# Antibody mutations at the interface with a Rhodococcus DUF3263 protein

The target was a DUF3263 domain-containing protein from an unclassified Rhodococcus.

Target sequence (its residues carry no prefix below): MNDQEQRMIEYASQWMSYGGGDDEILAEFGLTPEQFYRRLLHLVSTPRVGGPNAKARGQLGRFSSKKVAAYATLRTAPIRR

Starting Fv (heavy chain H:, light chain L:, each numbered sequentially): VH: QVQLVQSGAEVKKPGSSVKVSCKASGGSVSNSTVSWVRQAPGQGLEWMGWIFPLLGSTNYAQKFQGRVIITADESSNTAYMELNSLKSEDTAVYYCAKSGPVRSRGRPVYVGLLMNIWGQGTMVTVSS VL: DIVLTQTPLSLPVSLGDQASISCRSSQSLVDSNGNNYLHWYLQKPGQSPKLLIYKASNRVSGVPDRFSGSGSGTDFTLKISRVEAEDLGVYFCSQTLNRSNITFGAGTKLELK

This is the structural model for those sequences.
């Protein structure tokens, strides 16, 4: 994993018990919250060298999946955007 | 709010080891880095390393590589720092420190690796 | 290793004075998003350090507005507009840009003349 990916995992792990720290994601990573959680979900979907263990991947996977779904629901406004 | 309580003062002989504990309450030891920082009498702050227990990762300052072991026990909600091969210059107060939400402008702000929660410190005296 | 050089190491003041403390970094502390990972702590006598300012200029809630942080890149300043007795102690800058090797400045002791 590269340094940015490691920072994303640390950030989510640290703040998920507080609801995620979503308001700071753009400033910290240059990503929207939906982009952040889609990338995080991908990162934790498989084992990686230097990455989180199976327990941590399960927790982060469930959390990021819920976030992706929530933001996708907000984005599905009428076709006029 | 998360609080950190450290084990009591210790007097050690050169060549021995010390293991300082840092128990968290009001929050988990596991969900962020726990840093260890020492301060010799009348001196500045010196970072020794951190552990992120949830991720199973550690980082040590190069000065302490090979002498320091930082661990955590999730079941007791406690982090530990062990310093081996003690010398008189290891006489210091040893702090554990942790990140939590920082309040700014009336709301919580989430910035990692800030040390905004500190233990009370543990004096370790190394003398012959 | 990122070295932080604080000046002065001792700053004698009278109550009500303005105080200015410098922290200079051997490397830039700004990331690609414009964040400066430089933080200020105060350690009062007999106490643990306390975070005052994060990311160069952001006051923690409860820190009086007479404290201000400024700077970017390699040069940072902490200013106290009117020093009060509770402000006395040792001020440390710290960087977290290098997440695997956190460093501190040597400290600046703010003390009465």
């Amino acid at each position: 994993m590269n340094d940015q990916e490691q920072r994303m995992i640390e950030y989510a792990s640290q703040w998920m018990s507080y609801g995620g720290g979503d308001d700071e994601i753009l400033a910290e990573f240059g990503l929207t919250p939906e982009q952040f959680y889609r990338r995080l979900l991908h990162l934790v979907s498989t084992p990686r060298v230097g990455g989180p263990n199976a327990k941590a991947r399960g927790q982060l996977g469930r959390f990021s999946s819920k976030k992706v779904a929530a933001y996708a629901t907000l984005r599905t406004a009428p076709i006029r955007r | 709010q998360v609080q950190l309580v450290q084990s009591g003062a210790e007097v050690k002989k050169p060549g021995s080891s010390v293991k300082v504990s840092c128990k968290a309450s009001g929050g988990s030891v596991s969900n962020s880095t726990v840093s260890w920082v020492r301060q010799a009498p009348g001196q500045g702050l010196e970072w020794m390393g951190w552990i992120f227990p949830l991720l199973g990762s550690t980082n040590y300052a190069q000065k302490f590589q090979g002498r320091v072991i930082i661990t955590a026990d999730e079941s007791s909600n406690t982090a530990y720092m062990e310093l081996n091969s003690l010398k008189s210059e290891d006489t210091a107060v040893y702090y554990c420190a942790k990140s939590g939400p920082v309040r700014s402008r009336g709301r919580p702000v989430y910035v990692g690796l800030l040390m905004n929660i500190w233990g009370q410190g543990t004096m370790v005296t190394v003398s012959s | 290793d990122i070295v932080l050089t604080q000046t002065p190491l001792s700053l004698p003041v009278s109550l009500g004075d303005q105080a200015s403390i410098s922290c200079r970094s051997s490397q830039s502390l700004v990331d690609s998003n414009g964040n400066n990972y430089l933080h200020w702590y105060l350690q009062k006598p007999g106490q643990s350090p306390k975070l005052l300012i994060y990311k160069a200029s952001n006051r923690v809630s409860g820190v009086p507005d007479r404290f201000s942080g400024s700077g970017s890149g390699t040069d940072f300043t902490l200013k106290i507009s009117r020093v009060e007795a509770e402000d006395l102690g040792v001020y440390f800058c710290s960087q977290t840009l290098n997440r695997s090797n956190i460093t501190f400045g040597a400290g600046t002791k703010l003390e009465l003349k």

All structures and outcomes here were computed, and none was measured in a lab.

## CDR-H3 and the W15/Y18 patch

Step 1 combined H:Y110->Q, L:Y37->F and L:K55->R, and came out behind in the prediction. In CDR-H3, H:Y110 had rested against W15, Y18 and G21, with a backbone hydrogen bond to Y11. Glutamine reached only Q14 and W15. L:F37 still touched R7 but, lacking a hydroxyl, lost the hydrogen bonds to R7 and E28, while L:R55 preserved the salt bridge to E28. Either tyrosine could have accounted for the drop.

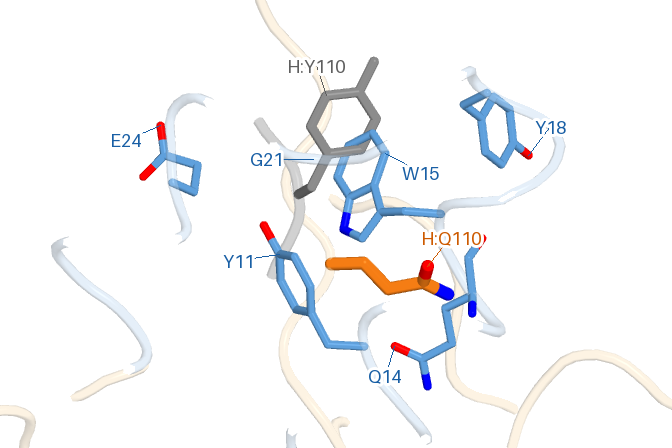
H:Y110->Q near Y11, Q14, W15 and Y18, with the old side chain gray, the new one orange and target residues blue. Each close-up shows one of several predicted models, with close polar atoms joined by dashes; the text goes by what most predictions agree on, which may be fewer bonds.

With H:N31->T, H:S99->I and H:P101->W in step 2, predicted affinity decreased sharply. H:P101 had sat against W15 and Y18, while the other two residues only grazed the area around Q14. The variant could not be placed reliably, so crowding by tryptophan was only a guess at the cause.

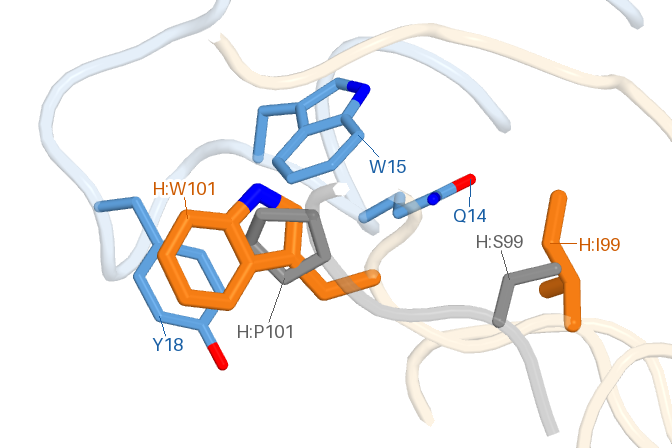
H:P101->W and H:S99->I beside Q14, W15 and Y18.

## CDR-H2 and the I9–S13 stretch

Step 3, H:L55->R with H:P101->T and H:G112->Y, was predicted to be very harmful and gave no trustworthy binding mode. It put a charge where the CDR-H2 leucine had covered I9 and E10, a polar group beside W15 and Y18, and a large ring where glycine had skimmed Q14 and W15. Any of these might have disturbed the fit.

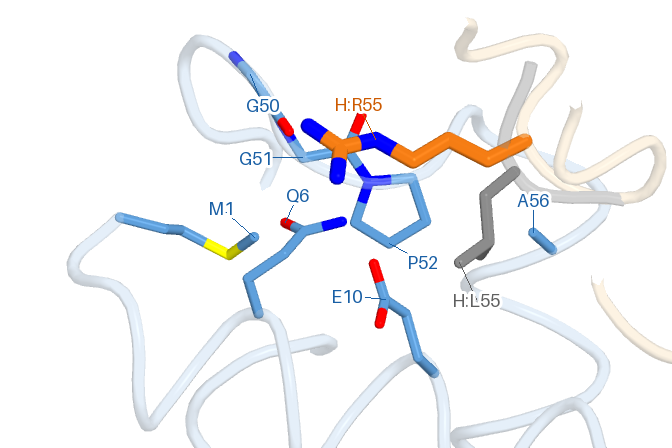
H:L55->R near Q6, E10 and G50–P52, with the variant laid onto the parent's pose.

Computed binding went down in step 4, which introduced H:N31->Q, H:L55->H and H:V111->Y. The contacts did not explain why. H:Q31 gained a hydrogen bond to S17, and H:H55 kept the leucine's partners while adding P52 and a hydrogen bond to S13. H:Y111 remained marginal, like the valine before it. Polar groups must shed water to bind, so new hydrogen bonds need not bring a net gain.

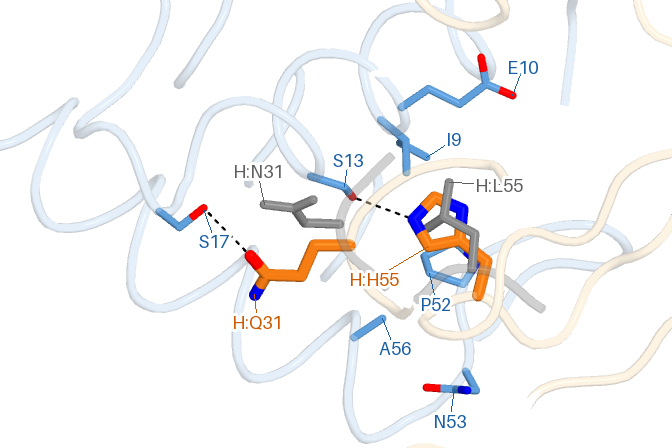
H:L55->H and H:N31->Q with I9, E10, S13, S17 and P52.

The step 5 variant, carrying H:F52->A, H:L55->M and H:G112->R, was expected to be a much weaker binder. Alanine removed the ring that had lain over E10 and S13, methionine replaced the leucine on I9 and E10, and arginine added bulk near Q14 and W15. Losing the ring was a plausible cause, but there was no dependable structure to check.

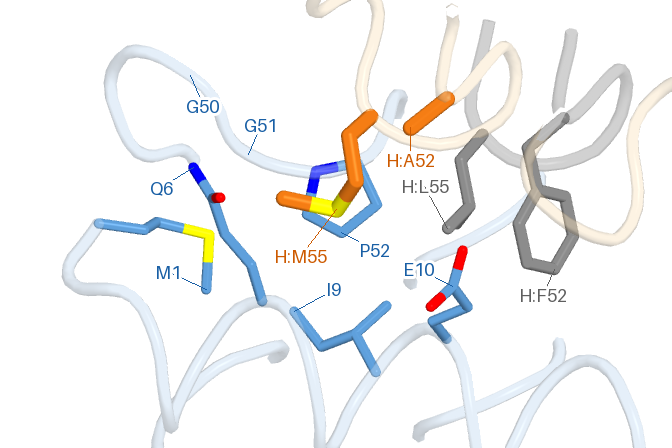
H:L55->M and H:F52->A near Q6, I9, E10 and P52.

Step 6 brought in H:S32->G, H:L54->F and H:P101->I, and predicted affinity increased greatly. H:I101 kept proline's contacts with W15 and Y18 and added Q14, suggesting that a branched hydrocarbon suited this aromatic patch. H:F54 extended leucine's reach from S13 and A56 to I9 and L60. In CDR-H1, glycine gave up serine's close contact with Q14, perhaps letting the surrounding loops settle differently. The credit could not be divided, and all three mutations entered the parent sequence.

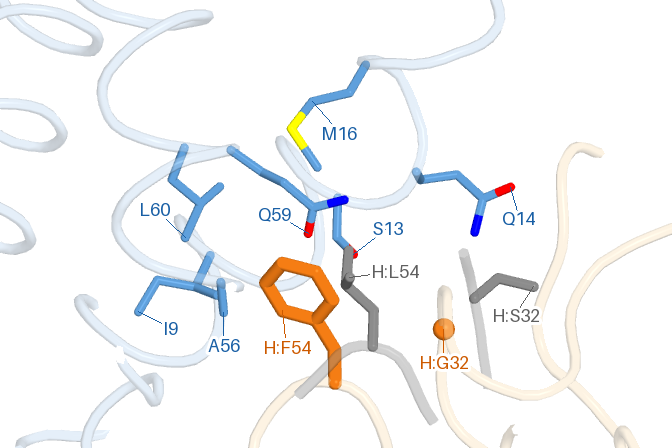
H:L54->F and H:S32->G with I9, S13, Q14, A56 and L60.

In step 7, H:F54->M, H:Y110->I and H:G112->P were together predicted to be harmless, leaving computed binding about level. The antibody docked differently, however. H:M54 left the I9/A56 area for F63, K66 and K67. H:Y110 had by now been hydrogen bonded to E10 and nestled against Y11, Q14 and W15, whereas H:I110 met Y71 and L74. H:P112 made only glancing contacts. The tie therefore said little about tolerance at the original site, and the parent sequence was kept.

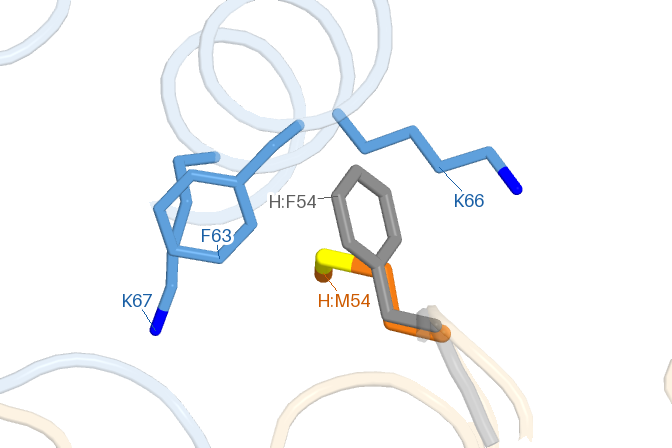
H:F54->M near F63, K66 and K67, with the parent laid onto the variant's pose.

## The loops around Q14

H:T33->L, H:G100->S and H:L113->F came out far behind in the prediction for step 8. All three enlarged residues that had only brushed E10 or Q14. H:F113 did press against E10, but H:L33 found no stable partner and H:S100 stayed peripheral. Elsewhere, L:R99 gained a salt bridge to D3, while H:F54 lost I9 and L:Y37 lost its hydrogen bond to E28. The added bulk may have shifted the loops.

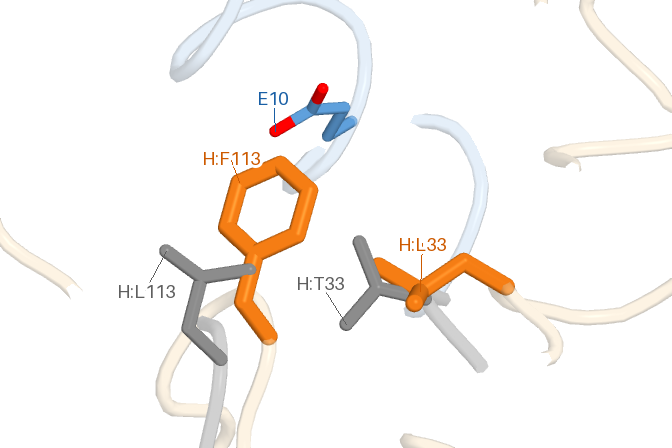
H:L113->F and H:T33->L shown with E10.

Computed binding went up with H:N31->Y, H:F54->L and L:Y37->K in step 9. Where asparagine had only skirted S13 and Q14, H:Y31 lay against S13 and M16 and formed a backbone hydrogen bond to Q14. The other changes looked unfavorable: H:L54 retained only A56, and L:K37 exchanged a hydrogen bond to E28 for a position near the like-charged R7. The new ring was thus the likeliest source of the gain, though it was not tested alone. This variant became the parent sequence.

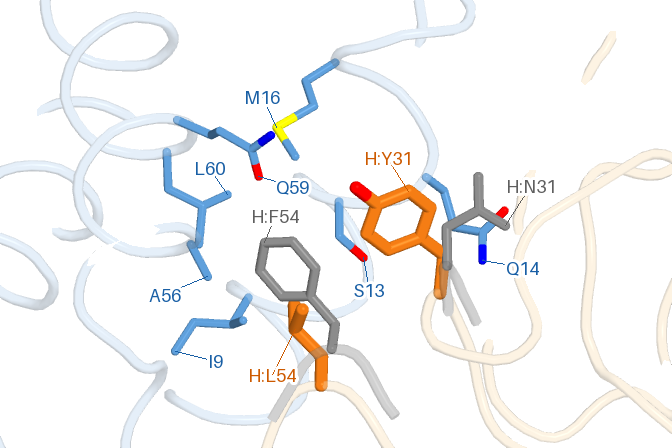
H:F54->L and H:N31->Y with S13, Q14, M16 and A56.

Step 10 tried H:F52->L, H:L54->I and H:R107->Y, and predicted affinity decreased steeply. The binding mode changed, with position H:52 moving from I9 and E10 to S17 and G19, and H:54 from A56 to F63 and K66. H:R107 had formed salt bridges with D23 and E24, which a neutral tyrosine could not replace, and H:Y107 ended up against P33. The ring and the charge may both have helped hold the earlier orientation.

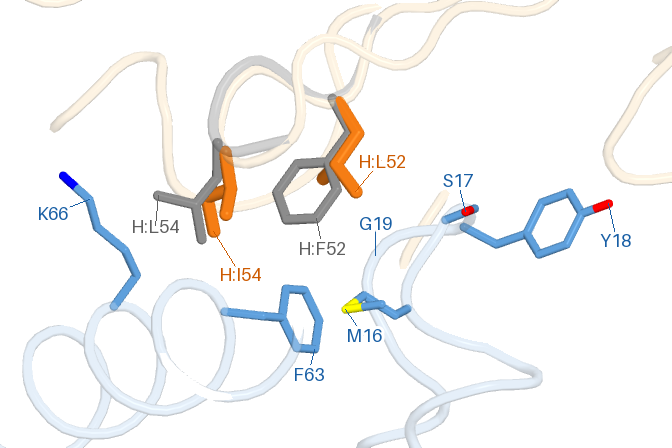
H:F52->L and H:L54->I near S17, G19, F63 and K66, with the parent laid onto the variant's pose.

The step 11 mutations, H:Y31->W, H:F52->P and H:G100->Y, were predicted to be highly harmful. No convincing complex emerged to show why. Tryptophan enlarged the ring on S13 and M16, proline removed the ring on I9 and E10 while constraining the backbone, and tyrosine added bulk beside Q14.

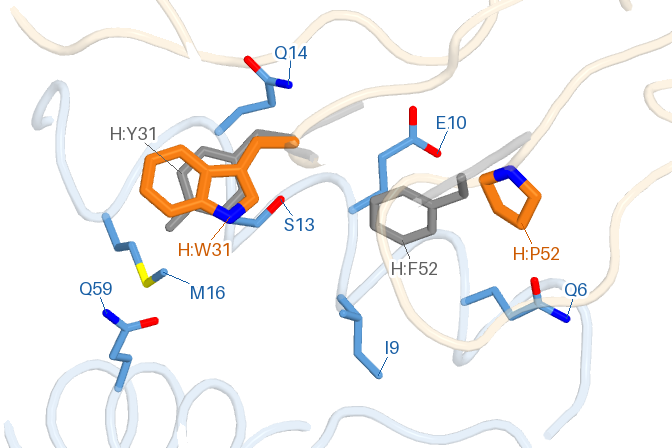
H:Y31->W and H:F52->P near I9, E10, S13 and M16, with the variant laid onto the parent's pose.

Step 12 made H:G100->M, H:R103->I and H:Y110->H, giving what was expected to be a far weaker binder. H:M100 and H:I103 had no lasting target contact, so the arginine's hydrogen bond to Y18 was gone. The smaller H:H110 kept Y11 and reached E28, but let go of E10, Q14 and W15. H:Y31 also lost its bond to Q14, and H:P108 left Y18. New light-chain salt bridges to D3 and E28 apparently could not make up for this disruption at the center.

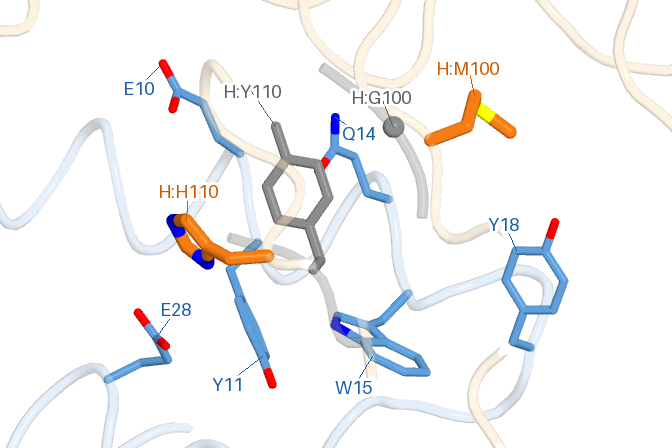
H:Y110->H and H:G100->M with E10, Y11, Q14, W15 and E28.

H:Y110->H returned in step 13 alongside H:S57->T and L:N35->M, and computed binding again went down heavily. H:S57 had hydrogen bonded to Q6, and L:N35 to the backbone of A27, a bond that methionine's side chain cannot make. The pose was too uncertain to interpret, although the repeat added to the suspicion that histidine was a poor substitute for H:Y110.

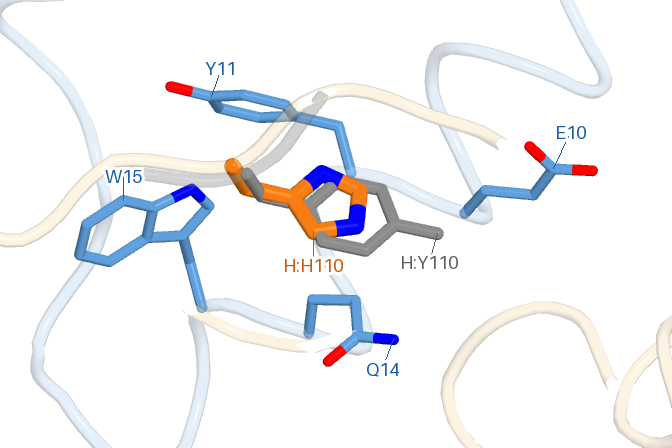
H:Y110->H among E10, Y11, Q14 and W15.

Step 14 restored three starting residues through H:Y31->N, H:G32->S and H:I101->P, and came out far behind in the prediction. H:N31 bonded to S17 instead of covering S13 and M16, H:S32 leaned on Q14 again, and H:P101 held W15 and Y18 without Q14. H:S57 lost Q6, and both H:R103 and H:P108 lost Y18. Since L:K37 remained, and even gained a salt bridge to E28, the parent's advantage evidently depended on these heavy-chain residues as a group.

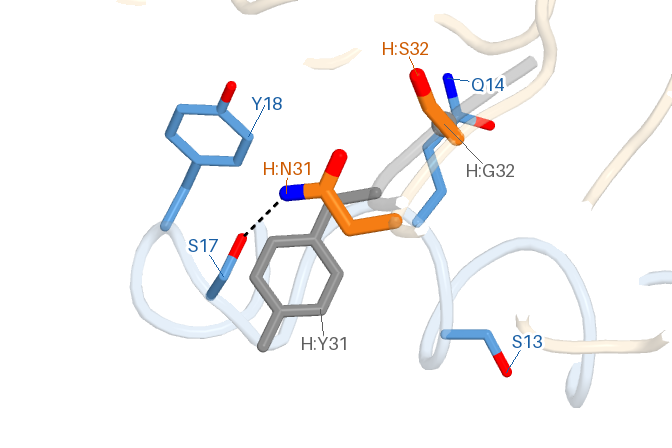
H:Y31->N and H:G32->S near S13, Q14, S17 and Y18, with the parent laid onto the variant's pose.

## The rim and the adjoining helix surface

Predicted affinity decreased in step 15, with H:L55->N, H:R103->I and H:P108->R. H:L55 had covered Q6, I9, G51 and P52. Asparagine kept G51 and hydrogen bonded to Q6 and the G50 backbone, but abandoned I9 and P52, and H:S57 lost its own bond to Q6. H:I103 again dropped the link to Y18, while H:R108 stayed against W15 and Y18 as proline had. As in step 4, a more polar H:55 was part of a losing combination despite new hydrogen bonds.

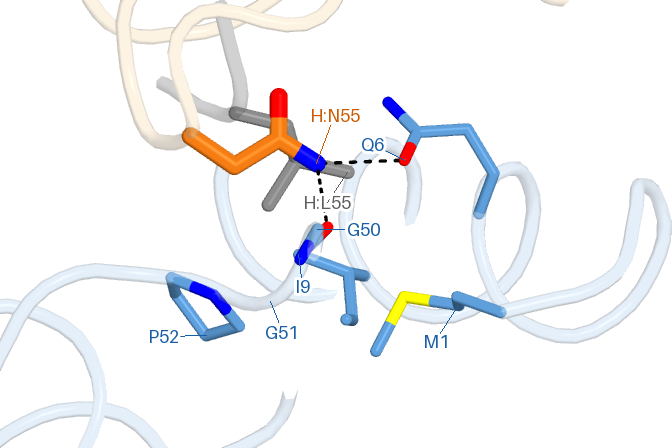
H:L55->N with Q6, I9, G50, G51 and P52.

Step 16, comprising H:Y31->Q, H:R107->N and L:N33->M, was predicted to be severely harmful. H:Q31 bonded to the S13 backbone and kept the backbone bond to Q14, but no longer covered M16. H:N107 lost the salt bridges to D23 and E24 and found nothing in their place. In CDR-L1, methionine traded a hydrogen bond to the E28 backbone for contact with A27, F29 and G30. Each mutation removed a distinct interaction, so none could be singled out.

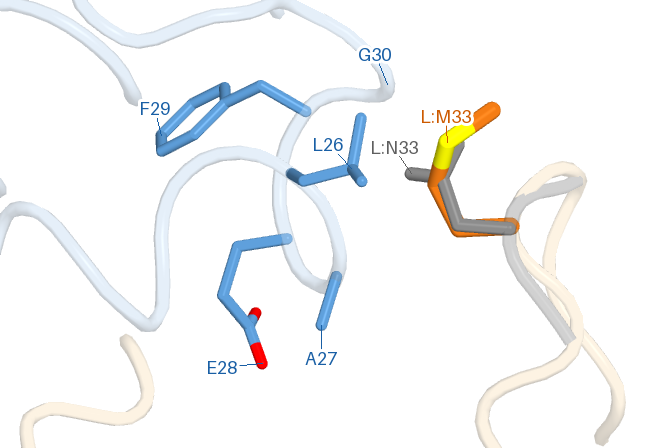
L:N33->M beside A27, E28, F29 and G30.

In step 17, H:Y31->S, H:G32->N and H:P108->V sent computed binding down by a wide margin. Serine made only light contact where tyrosine had lain across S13 and M16. H:N32 gained a hydrogen bond to Q14, but H:V108 held only W15, and H:R103 lost its bond to Y18. As in step 14, a smaller H:31 and a side chain at H:32 accompanied a looser hold on Y18.

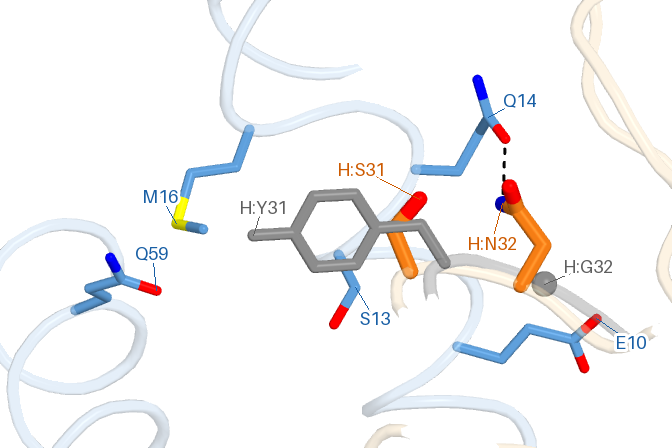
H:Y31->S and H:G32->N with E10, S13, Q14 and M16.

## The interface as a whole

The best design was the one from step 9, which had a confidently modelled interface and was expected to be a much stronger binder than the start. It carried H:N31->Y, H:S32->G, H:P101->I and L:Y37->K, with H:54 back at leucine.

Final sequence: VH: QVQLVQSGAEVKKPGSSVKVSCKASGGSVSYGTVSWVRQAPGQGLEWMGWIFPLLGSTNYAQKFQGRVIITADESSNTAYMELNSLKSEDTAVYYCAKSGIVRSRGRPVYVGLLMNIWGQGTMVTVSS VL: DIVLTQTPLSLPVSLGDQASISCRSSQSLVDSNGNNKLHWYLQKPGQSPKLLIYKASNRVSGVPDRFSGSGSGTDFTLKISRVEAEDLGVYFCSQTLNRSNITFGAGTKLELK

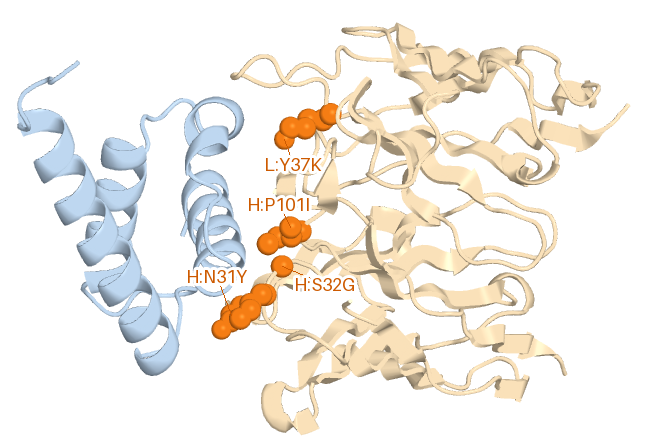
The final complex, with the target pale blue, the binder pale orange and side chains that differ from the start as orange spheres.

Because mutations always came in groups, the preferences at single positions were inferences. The predictions favored broad coverage of the target from I9 to Y18: tyrosine at H:31 over S13 and M16, glycine beside it at H:32, isoleucine at H:101 against Q14, W15 and Y18, and tyrosine at H:110 spanning E10 to W15. In CDR-H2 they favored phenylalanine at H:52 and leucine at H:55 around I9, with either leucine or phenylalanine at H:54 near A56.

Around that center, they favored keeping H:R103 and H:P108 at Y18, positive charge at H:107 for D23 and E24 and at L:55 for E28, and the asparagines L:N33 and L:N35 for the backbone of E28 and A27. They argued against adding a side chain at H:G100, shrinking the rings at H:31, H:52 or H:110 at this site, and giving up hydrophobic coverage for extra hydrogen bonds.